# Designing a minibinder for Wolbachia elongation factor P

The target was elongation factor P from Wolbachia sp. subsp. Brugia malayi.

Target sequence: MAERANDIRPGQVLEHNGGLFLVVSIMHTQPGKGGAYIQAEMKNIKTGAKLYERFRSDATIRRAILDEEEYIYLFTEGNIVNLMHPSNYEQITINLDLLEEKKIYLQDNMRIKVVTYQDKIIFAHVPDYVRLTVKETESFIKGQTITSSYKPAVLENGMRINVPQFIKEEDKIVVYTPDDSYYERVKE

Starting minibinder: MSLKSRKKFVGDLRKHVGNLIAKMKNKQLKKALAYVAGHAVKQIKKGNAKLVIGVVKAIRIVISHVEITEETKKPLKELKSLLKVIEEDAKKN

A model of the two together, with the target as the first chain:
């Protein structure tokens, strides 16, 4: 699909130089005279190689048409992640490496978003919000002077994150998975 | 998992999965159940307790989608009971 460079956003995939490139970050620049530019940090999906490109804001670019589908996580064996579609029950497999460091979030029955380009799987994502139980954290003692709004915690999956001072062991929390941050405490 | 328990579990699992599959209607769901059950048999034979627990949980997920009918009610109940026994045995190891 042809689009203008000014409309490029991080997370989009471009058809560029005969390959597919994930837009990692962008910067809009306006030098004094000469028009606006988009500076794009991109990553070749196949090779992982970084590419830095500069586009005029009005340049024509080609955005890849992607399909997204959610699958239920069943189990992992070695490096193979087994998934099942929630309504038609089609089974697929993905390589565990597609999840990179986010594989730490995998839970039974989790919805995994699988992204395909022309029937080839190119990405897989865990949900943006995942519920996890706090295993370890320092207790808040009433009357103690608190100089930080957050404290370290260890979650059931082994992750270390910072949580608000009112969080205690065995509390359930929601984590924002894109940046591994505390989002909220789970209400009853 | 003892060798004796593993042989019994494999036989029982094949029997109860087969009984359930025979009563199911959805072709893709039958394929999913057969697939995860086959992996469970493999891991039970190997005695790999961690993986046995994982594939038992996967079977539970798959069968939670099976429509409860007069024909599937008993096979579902029997399979669920067996899965509990297998999982408890795997946790001892």
């Amino acid at each position: 699909m042809a689009e203008r460079a000014n409309d490029i956003r991080p997370g989009q995939v471009l058809e560029h130089n005969g390959g597919l490139f994930l837009v990692v970050s962008i910067m809009h620049t306006q030098p004094g005279k000469g028009g606006a530019y988009i500076q794009a940090e991109m990553k070749n999906i196949k090779t992982g190689a970084k590419l830095y490109e500069r586009f005029r804001s009005d340049a024509t670019i080609r955005r890849a048409i992607l399909d997204e589908e959610e699958y239920i996580y069943l189990f992992t064996e070695g490096n193979i992640v087994n998934l099942m579609h929630p309504s038609n029950y089609e089974q697929i497999t993905i390589n565990l490496d597609l999840l990179e460091e986010k594989k730490i979030y995998l839970q039974d029955n989790m919805r995994i978003k699988v992204v395909t380009y022309q029937d080839k799987i190119i990405f897989a994502h865990v949900p943006d919000y995942v519920r996890l139980t706090v295993k370890e954290t320092e207790s808040f003692i009433k009357g103690q002077t608190i100089t930080s709004s957050y404290k370290p915690a260890v979650l059931e999956n082994g992750m270390r994150i910072n949580v608000p001072q009112f969080i205690k062991e065995e509390d359930k929390i929601v984590v924002y998975t894109p940046d591994d941050s505390y989002y909220e405490r789970v209400k009853e | 998992m003892s060798l004796k328990s593993r042989k019994k579990f494999v036989g029982d699992l094949r029997k109860h999965v087969g009984n359930l599959i025979a009563k199911m209607k959805n072709k893709q769901l039958k394929k999913a159940l057969a697939y995860v059950a086959g992996h469970a048999v493999k891991q039970i034979k190997k005695g790999n307790a961690k993986l046995v627990i994982g594939v038992v949980k996967a079977i539970r997920i798959v069968i939670s989608h099976v429509e409860i009918t007069e024909e599937t009610k008993k096979p579902l109940k029997e399979l669920k009971s067996l899965l509990k026994v297998i999982e408890e045995d795997a946790k001892k190891n």

Every structure and outcome here came from computer prediction, with nothing measured in an assay.

## 1. Val36→Ile

Val36→Ile, in the binder's second helix, was predicted to impair binding. Isoleucine added one carbon to a branched side chain, but neither design could be placed reliably on the target, so no contact explained the loss. The starting sequence remained the current lead.

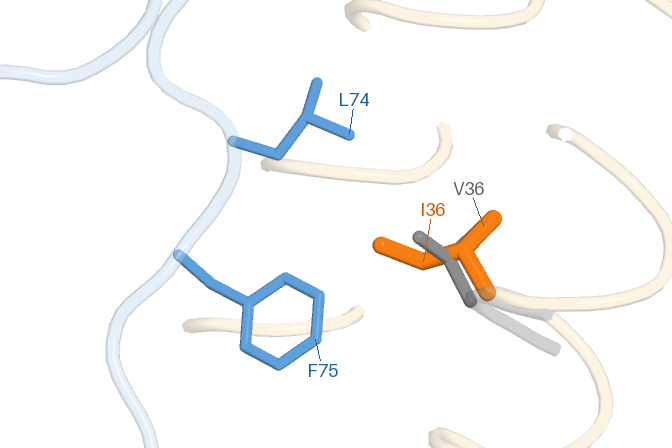
Val36→Ile, with the old side chain in gray, the new one in orange, and target Leu74 and Phe75 in blue. Dashes in these pictures mark polar contacts in a single prediction; the text goes by what most predictions agree on, which may be fewer bonds.

## 2. Val62→Met

With Val62→Met in the third helix, the modelled interaction got weaker. A compact side chain became long and flexible, but the binder's position was still too uncertain to show why that mattered. The mutation was dropped.

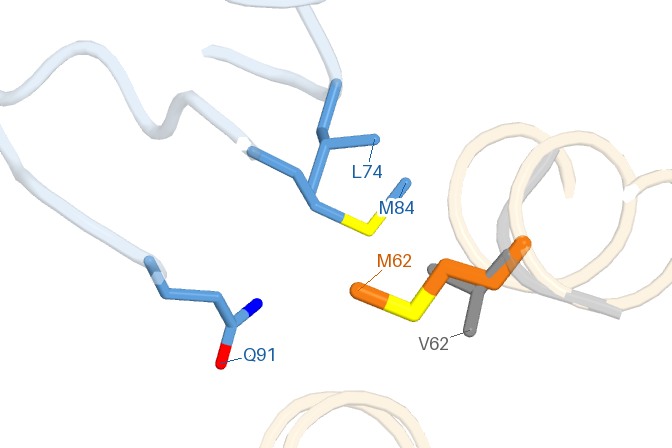
Val62→Met with target Leu74, Met84 and Gln91.

## 3. Ala32→Lys

Ala32→Lys, in the second helix, was predicted to be damaging. A long, charged side chain may have been hard to accommodate in place of a methyl group, although there was no dependable complex to confirm it. Alanine stayed.

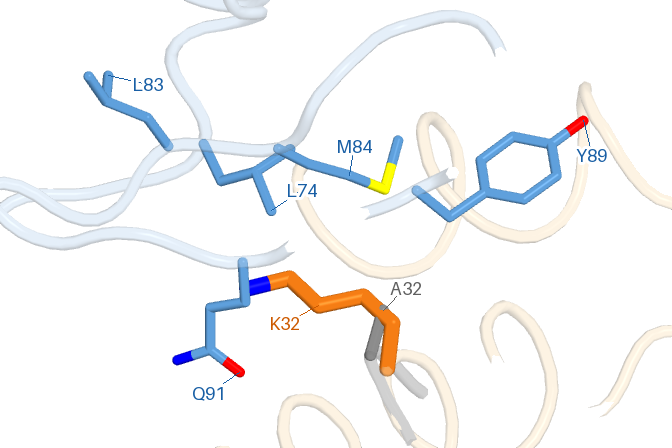
Ala32→Lys with target Leu74, Met84, Tyr89 and Gln91.

## 4. Asn26→Thr/Lys42→Phe/Leu51→Gly/Ala58→Pro

The combination Asn26→Thr/Lys42→Phe/Leu51→Gly/Ala58→Pro weakened the modelled interaction and was discarded. It altered a loop at position 26, the second helix at 42, and the third at 51 and 58. Glycine and proline both tend to destabilize helices, but with four mutations and no settled binding mode, none could be singled out.

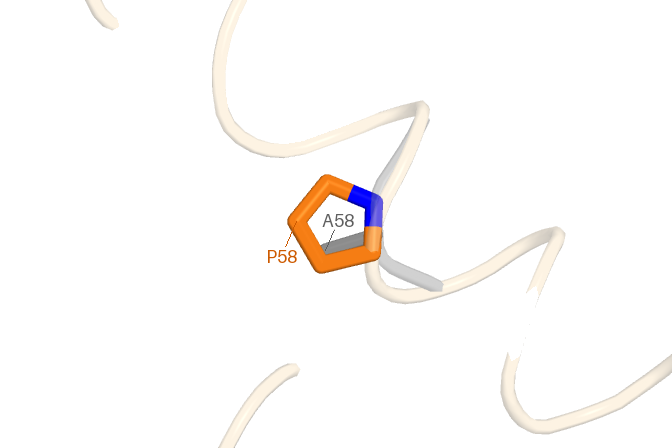
Ala58→Pro, with the old binder superimposed on the new pose and no target residue near enough to draw.

## 5. Asn26→Met

The loop mutation Asn26→Met was predicted to be tolerated, making little difference either way. Exchanging a polar amide for a hydrophobic chain left the binder's placement unresolved, and the current lead kept asparagine.

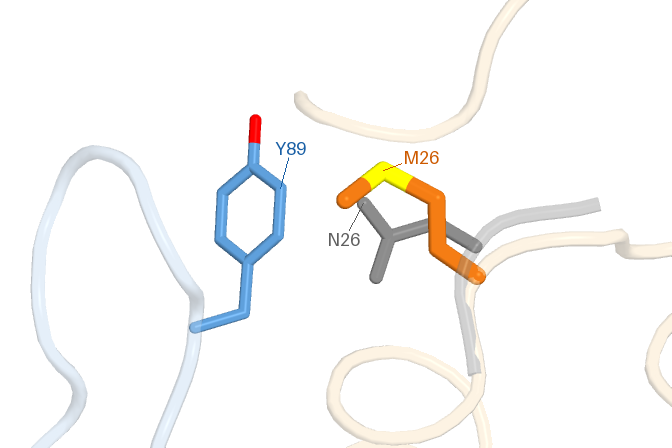
Asn26→Met with target Tyr89.

## 6. Leu29→Asn

Leu29→Asn, in the second helix, was predicted to impair binding and was not kept. Asparagine offers less hydrophobic surface than leucine and suits helices less well. Either could have mattered, but there were no trustworthy contacts to compare.

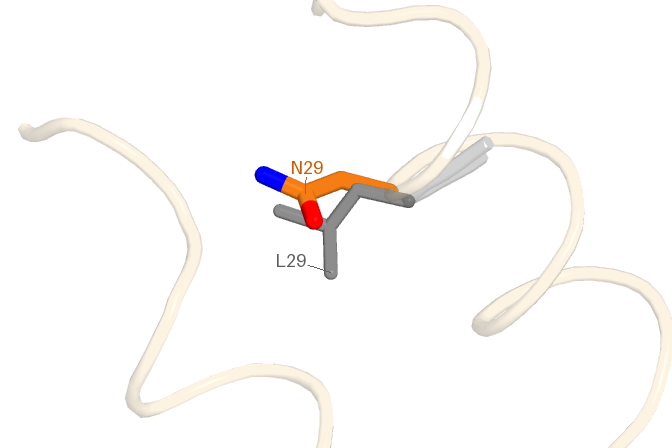
Leu29→Asn, with the old binder overlaid on the new pose and no target residue within drawing range.

## 7. Leu51→Met

Leu51→Met, in the third helix, made the modelled interaction much stronger. For the first time the binder took up a well-defined position, with its Met51 resting against target Glu77. Methionine is unbranched and flexible, and may have fitted along the glutamate's carbon chain in a way that leucine could not. This design became the current lead.

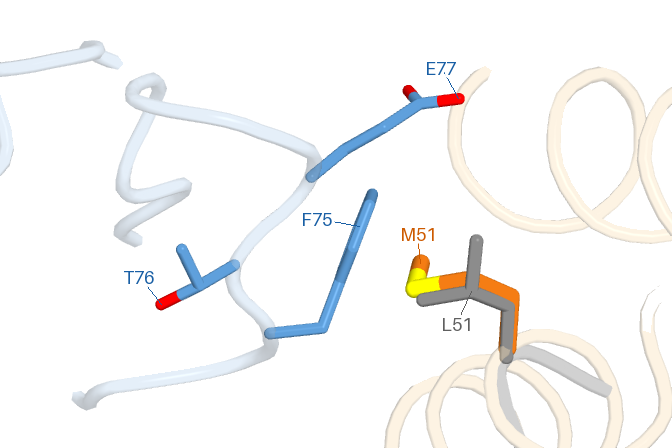
Leu51→Met with target Phe75, Thr76 and Glu77.

## 8. Asn26→Trp/Ala58→Met/Val62→Met/His65→Ser

Asn26→Trp/Ala58→Met/Val62→Met/His65→Ser was predicted to be severely damaging. In the current lead, loop residue Asn26 and third-helix His65 both lay against target Tyr89. Along that same helix, binder Ala58 met target Leu74 and Phe75, while binder Val62 met target Leu74 and Met84.

The mutated binder no longer docked convincingly. Three larger side chains may have crowded this hydrophobic patch while serine removed a ring contact, but their effects could not be separated. All four were dropped.

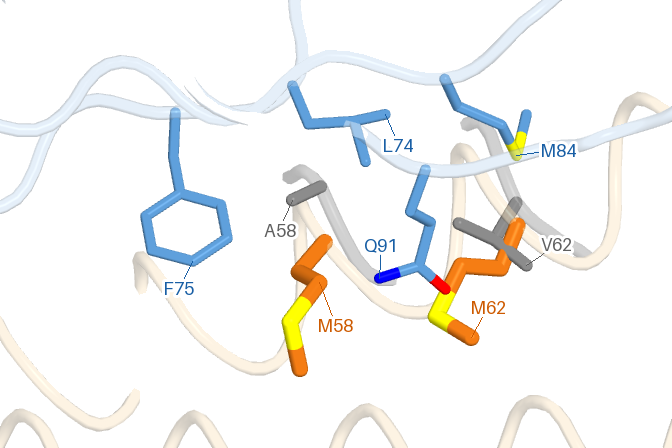
Ala58→Met/Val62→Met, superimposed on the earlier design's pose, with target Leu74, Phe75, Met84 and Gln91.

## 9. Ala58→Leu

With Ala58→Leu alone, the modelled interaction got much weaker. The alanine's methyl group had nestled against target Leu74 and Phe75, whereas the leucine design had no reliable placement. The third helix probably approached too closely here to admit a larger side chain, even a hydrophobic one. The current lead was unchanged.

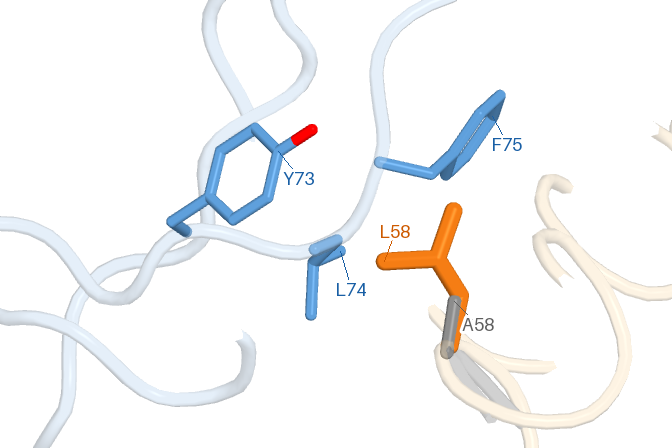
Ala58→Leu, overlaid on the earlier design's pose, with target Tyr73, Leu74 and Phe75.

## 10. Tyr35→Thr

Tyr35→Thr, in the second helix, left predicted binding about the same. The tyrosine had formed a hydrogen bond to target Asn82 and leaned on target Gln91. Threonine kept only the Gln91 contact, and a hydrogen bond from the backbone of binder Ala32 to target Gln91 also disappeared. These bonds apparently contributed little net benefit, as can happen when water is an equally good partner. The current lead retained tyrosine.

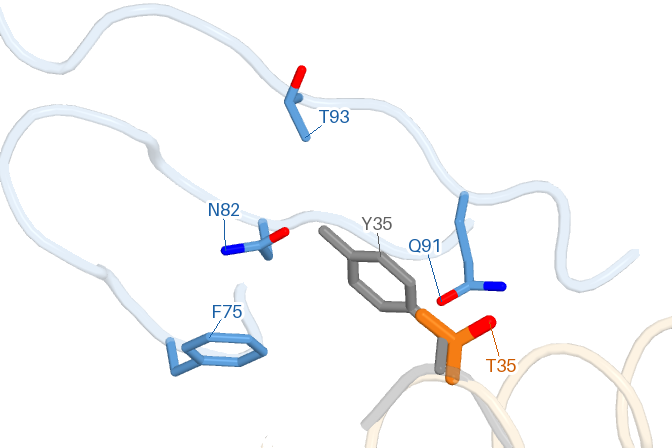
Tyr35→Thr with target Phe75, Asn82, Gln91 and Thr93.

## 11. Met51→Phe

Met51→Phe, in the third helix, was predicted to impair binding severely. Methionine had lain against target Glu77, and with phenylalanine the binder's position became uncertain again. Since both branched leucine and this rigid ring fared poorly, a slender, adaptable shape seemed to matter more than hydrophobicity alone. Methionine stayed.

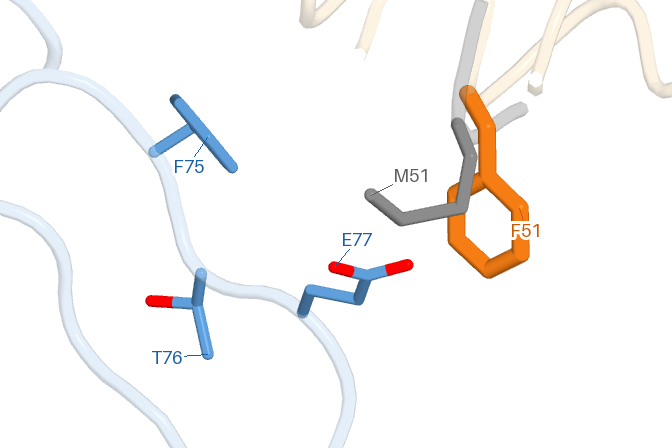
Met51→Phe with target Phe75, Thr76 and Glu77.

## 12. Leu29→Phe

In the second helix, Leu29→Phe greatly weakened the modelled interaction. Leucine had pressed against target Tyr89, and although two aromatic rings can pair well, the phenylalanine design found no clear binding mode. Its ring may have been too large or too flat for the space. The mutation was discarded.

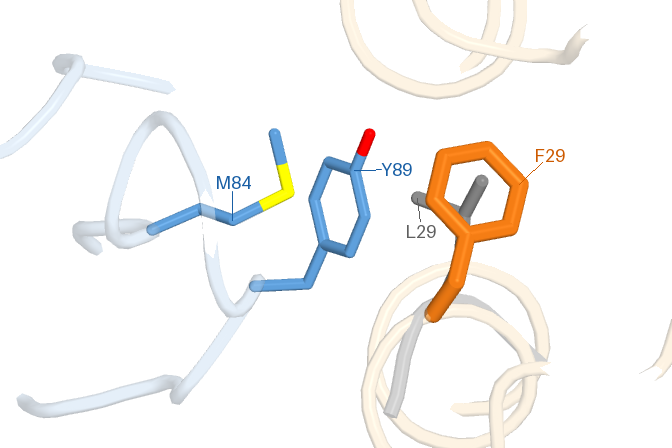
Leu29→Phe with target Met84 and Tyr89.

## 13. Leu29→Val

Leu29→Val was predicted to be highly damaging. The complex became ill-defined, perhaps because the shorter valine could not reach target Tyr89 as leucine had. Taken with asparagine and phenylalanine, this suggested that the position needed leucine's particular combination of length, shape and hydrophobicity. The current lead kept it.

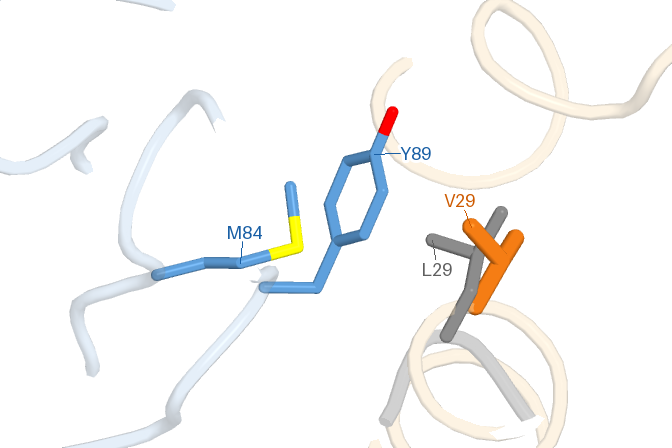
Leu29→Val with target Met84 and Tyr89.

## 14. Gly54→Lys

Gly54→Lys, in the third helix, was predicted to be advantageous. Both residues only grazed target Phe75, so direct contact did not explain the gain. Farther along the helix, however, binder His65 picked up a contact with target Met84. Lysine favors helices far more than glycine does and may have steadied this segment. The design became the current lead.

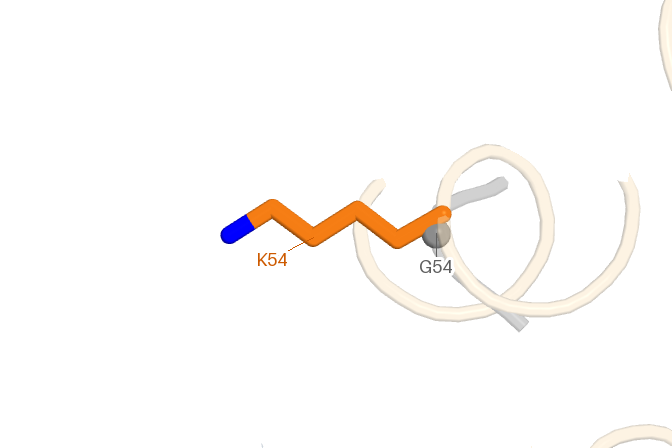
Gly54→Lys, with no target residue close enough to be shown.

## 15. Ile21→Glu/His39→Ser/Ser64→Ala/Lys92→Ser

Ile21→Glu/His39→Ser/Ser64→Ala/Lys92→Ser was predicted to improve binding. Binder positions 21, 64 and 92, in the first, third and fourth helices, made no persistent target contact before or after. In the second helix, Ser39 preserved the histidine's contact with target Phe75 but gave up its hydrogen bond to target Glu77. Elsewhere, binder Gln28 gained a contact with target Glu90.

The smaller serine may have let the second helix settle differently, or alanine may have stabilized the third, but no mutation was tested alone. All four were carried forward.

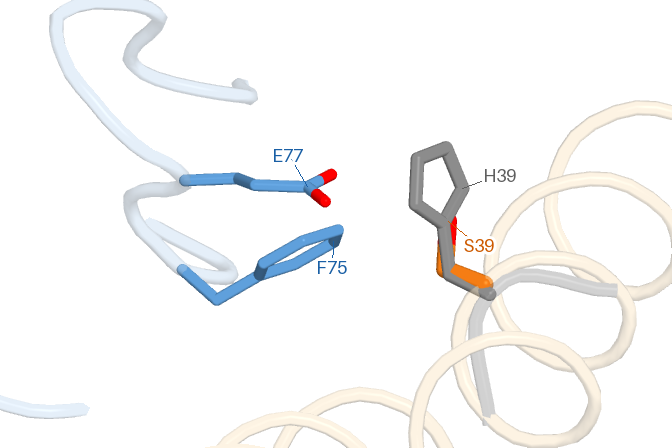
His39→Ser with target Phe75 and Glu77.

## The final design

Design 15 was the best overall, with a confidently modelled interface and far better predicted binding than the start. It carried Ile21→Glu/His39→Ser/Leu51→Met/Gly54→Lys/Ser64→Ala/Lys92→Ser.

Final sequence: MSLKSRKKFVGDLRKHVGNLEAKMKNKQLKKALAYVAGSAVKQIKKGNAKMVIKVVKAIRIVIAHVEITEETKKPLKELKSLLKVIEEDAKSN

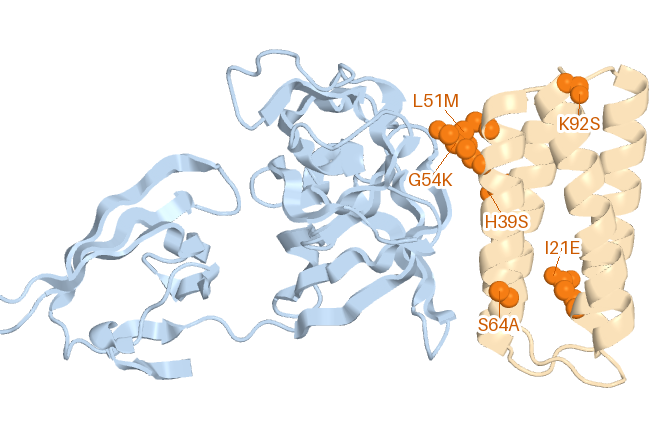
The final complex, with the target in pale blue, the binder in pale orange, and side chains that differ from the start as orange spheres.

## What this target wants from a binder

The predictions favored two helices covering the hydrophobic strand surface formed by target Leu74, Phe75, Met84 and Tyr89. Binder Val55, Ala58, Ile61 and Val62 supplied nonpolar packing, while binder Asn26, Gln28, Leu29 and His65 gathered around target Tyr89. Target Glu77 received a salt bridge from binder Lys42, a hydrogen bond from binder Gln43 and packing from binder Met51, although the first two were never varied alone.

The clearest preferences in the binder were for flexible methionine at 51, leucine at 29 and a small alanine at 58. Lysine was favored over glycine at 54, possibly for helix stability, while the side-chain hydrogen bonds from 35 and 39 appeared dispensable. The changes to avoid were added bulk at 58, leucine or phenylalanine at 51, and a shorter, polar or aromatic residue at 29. Even on this hydrophobic surface, the predictions favored a close match of shape over extra hydrophobic bulk.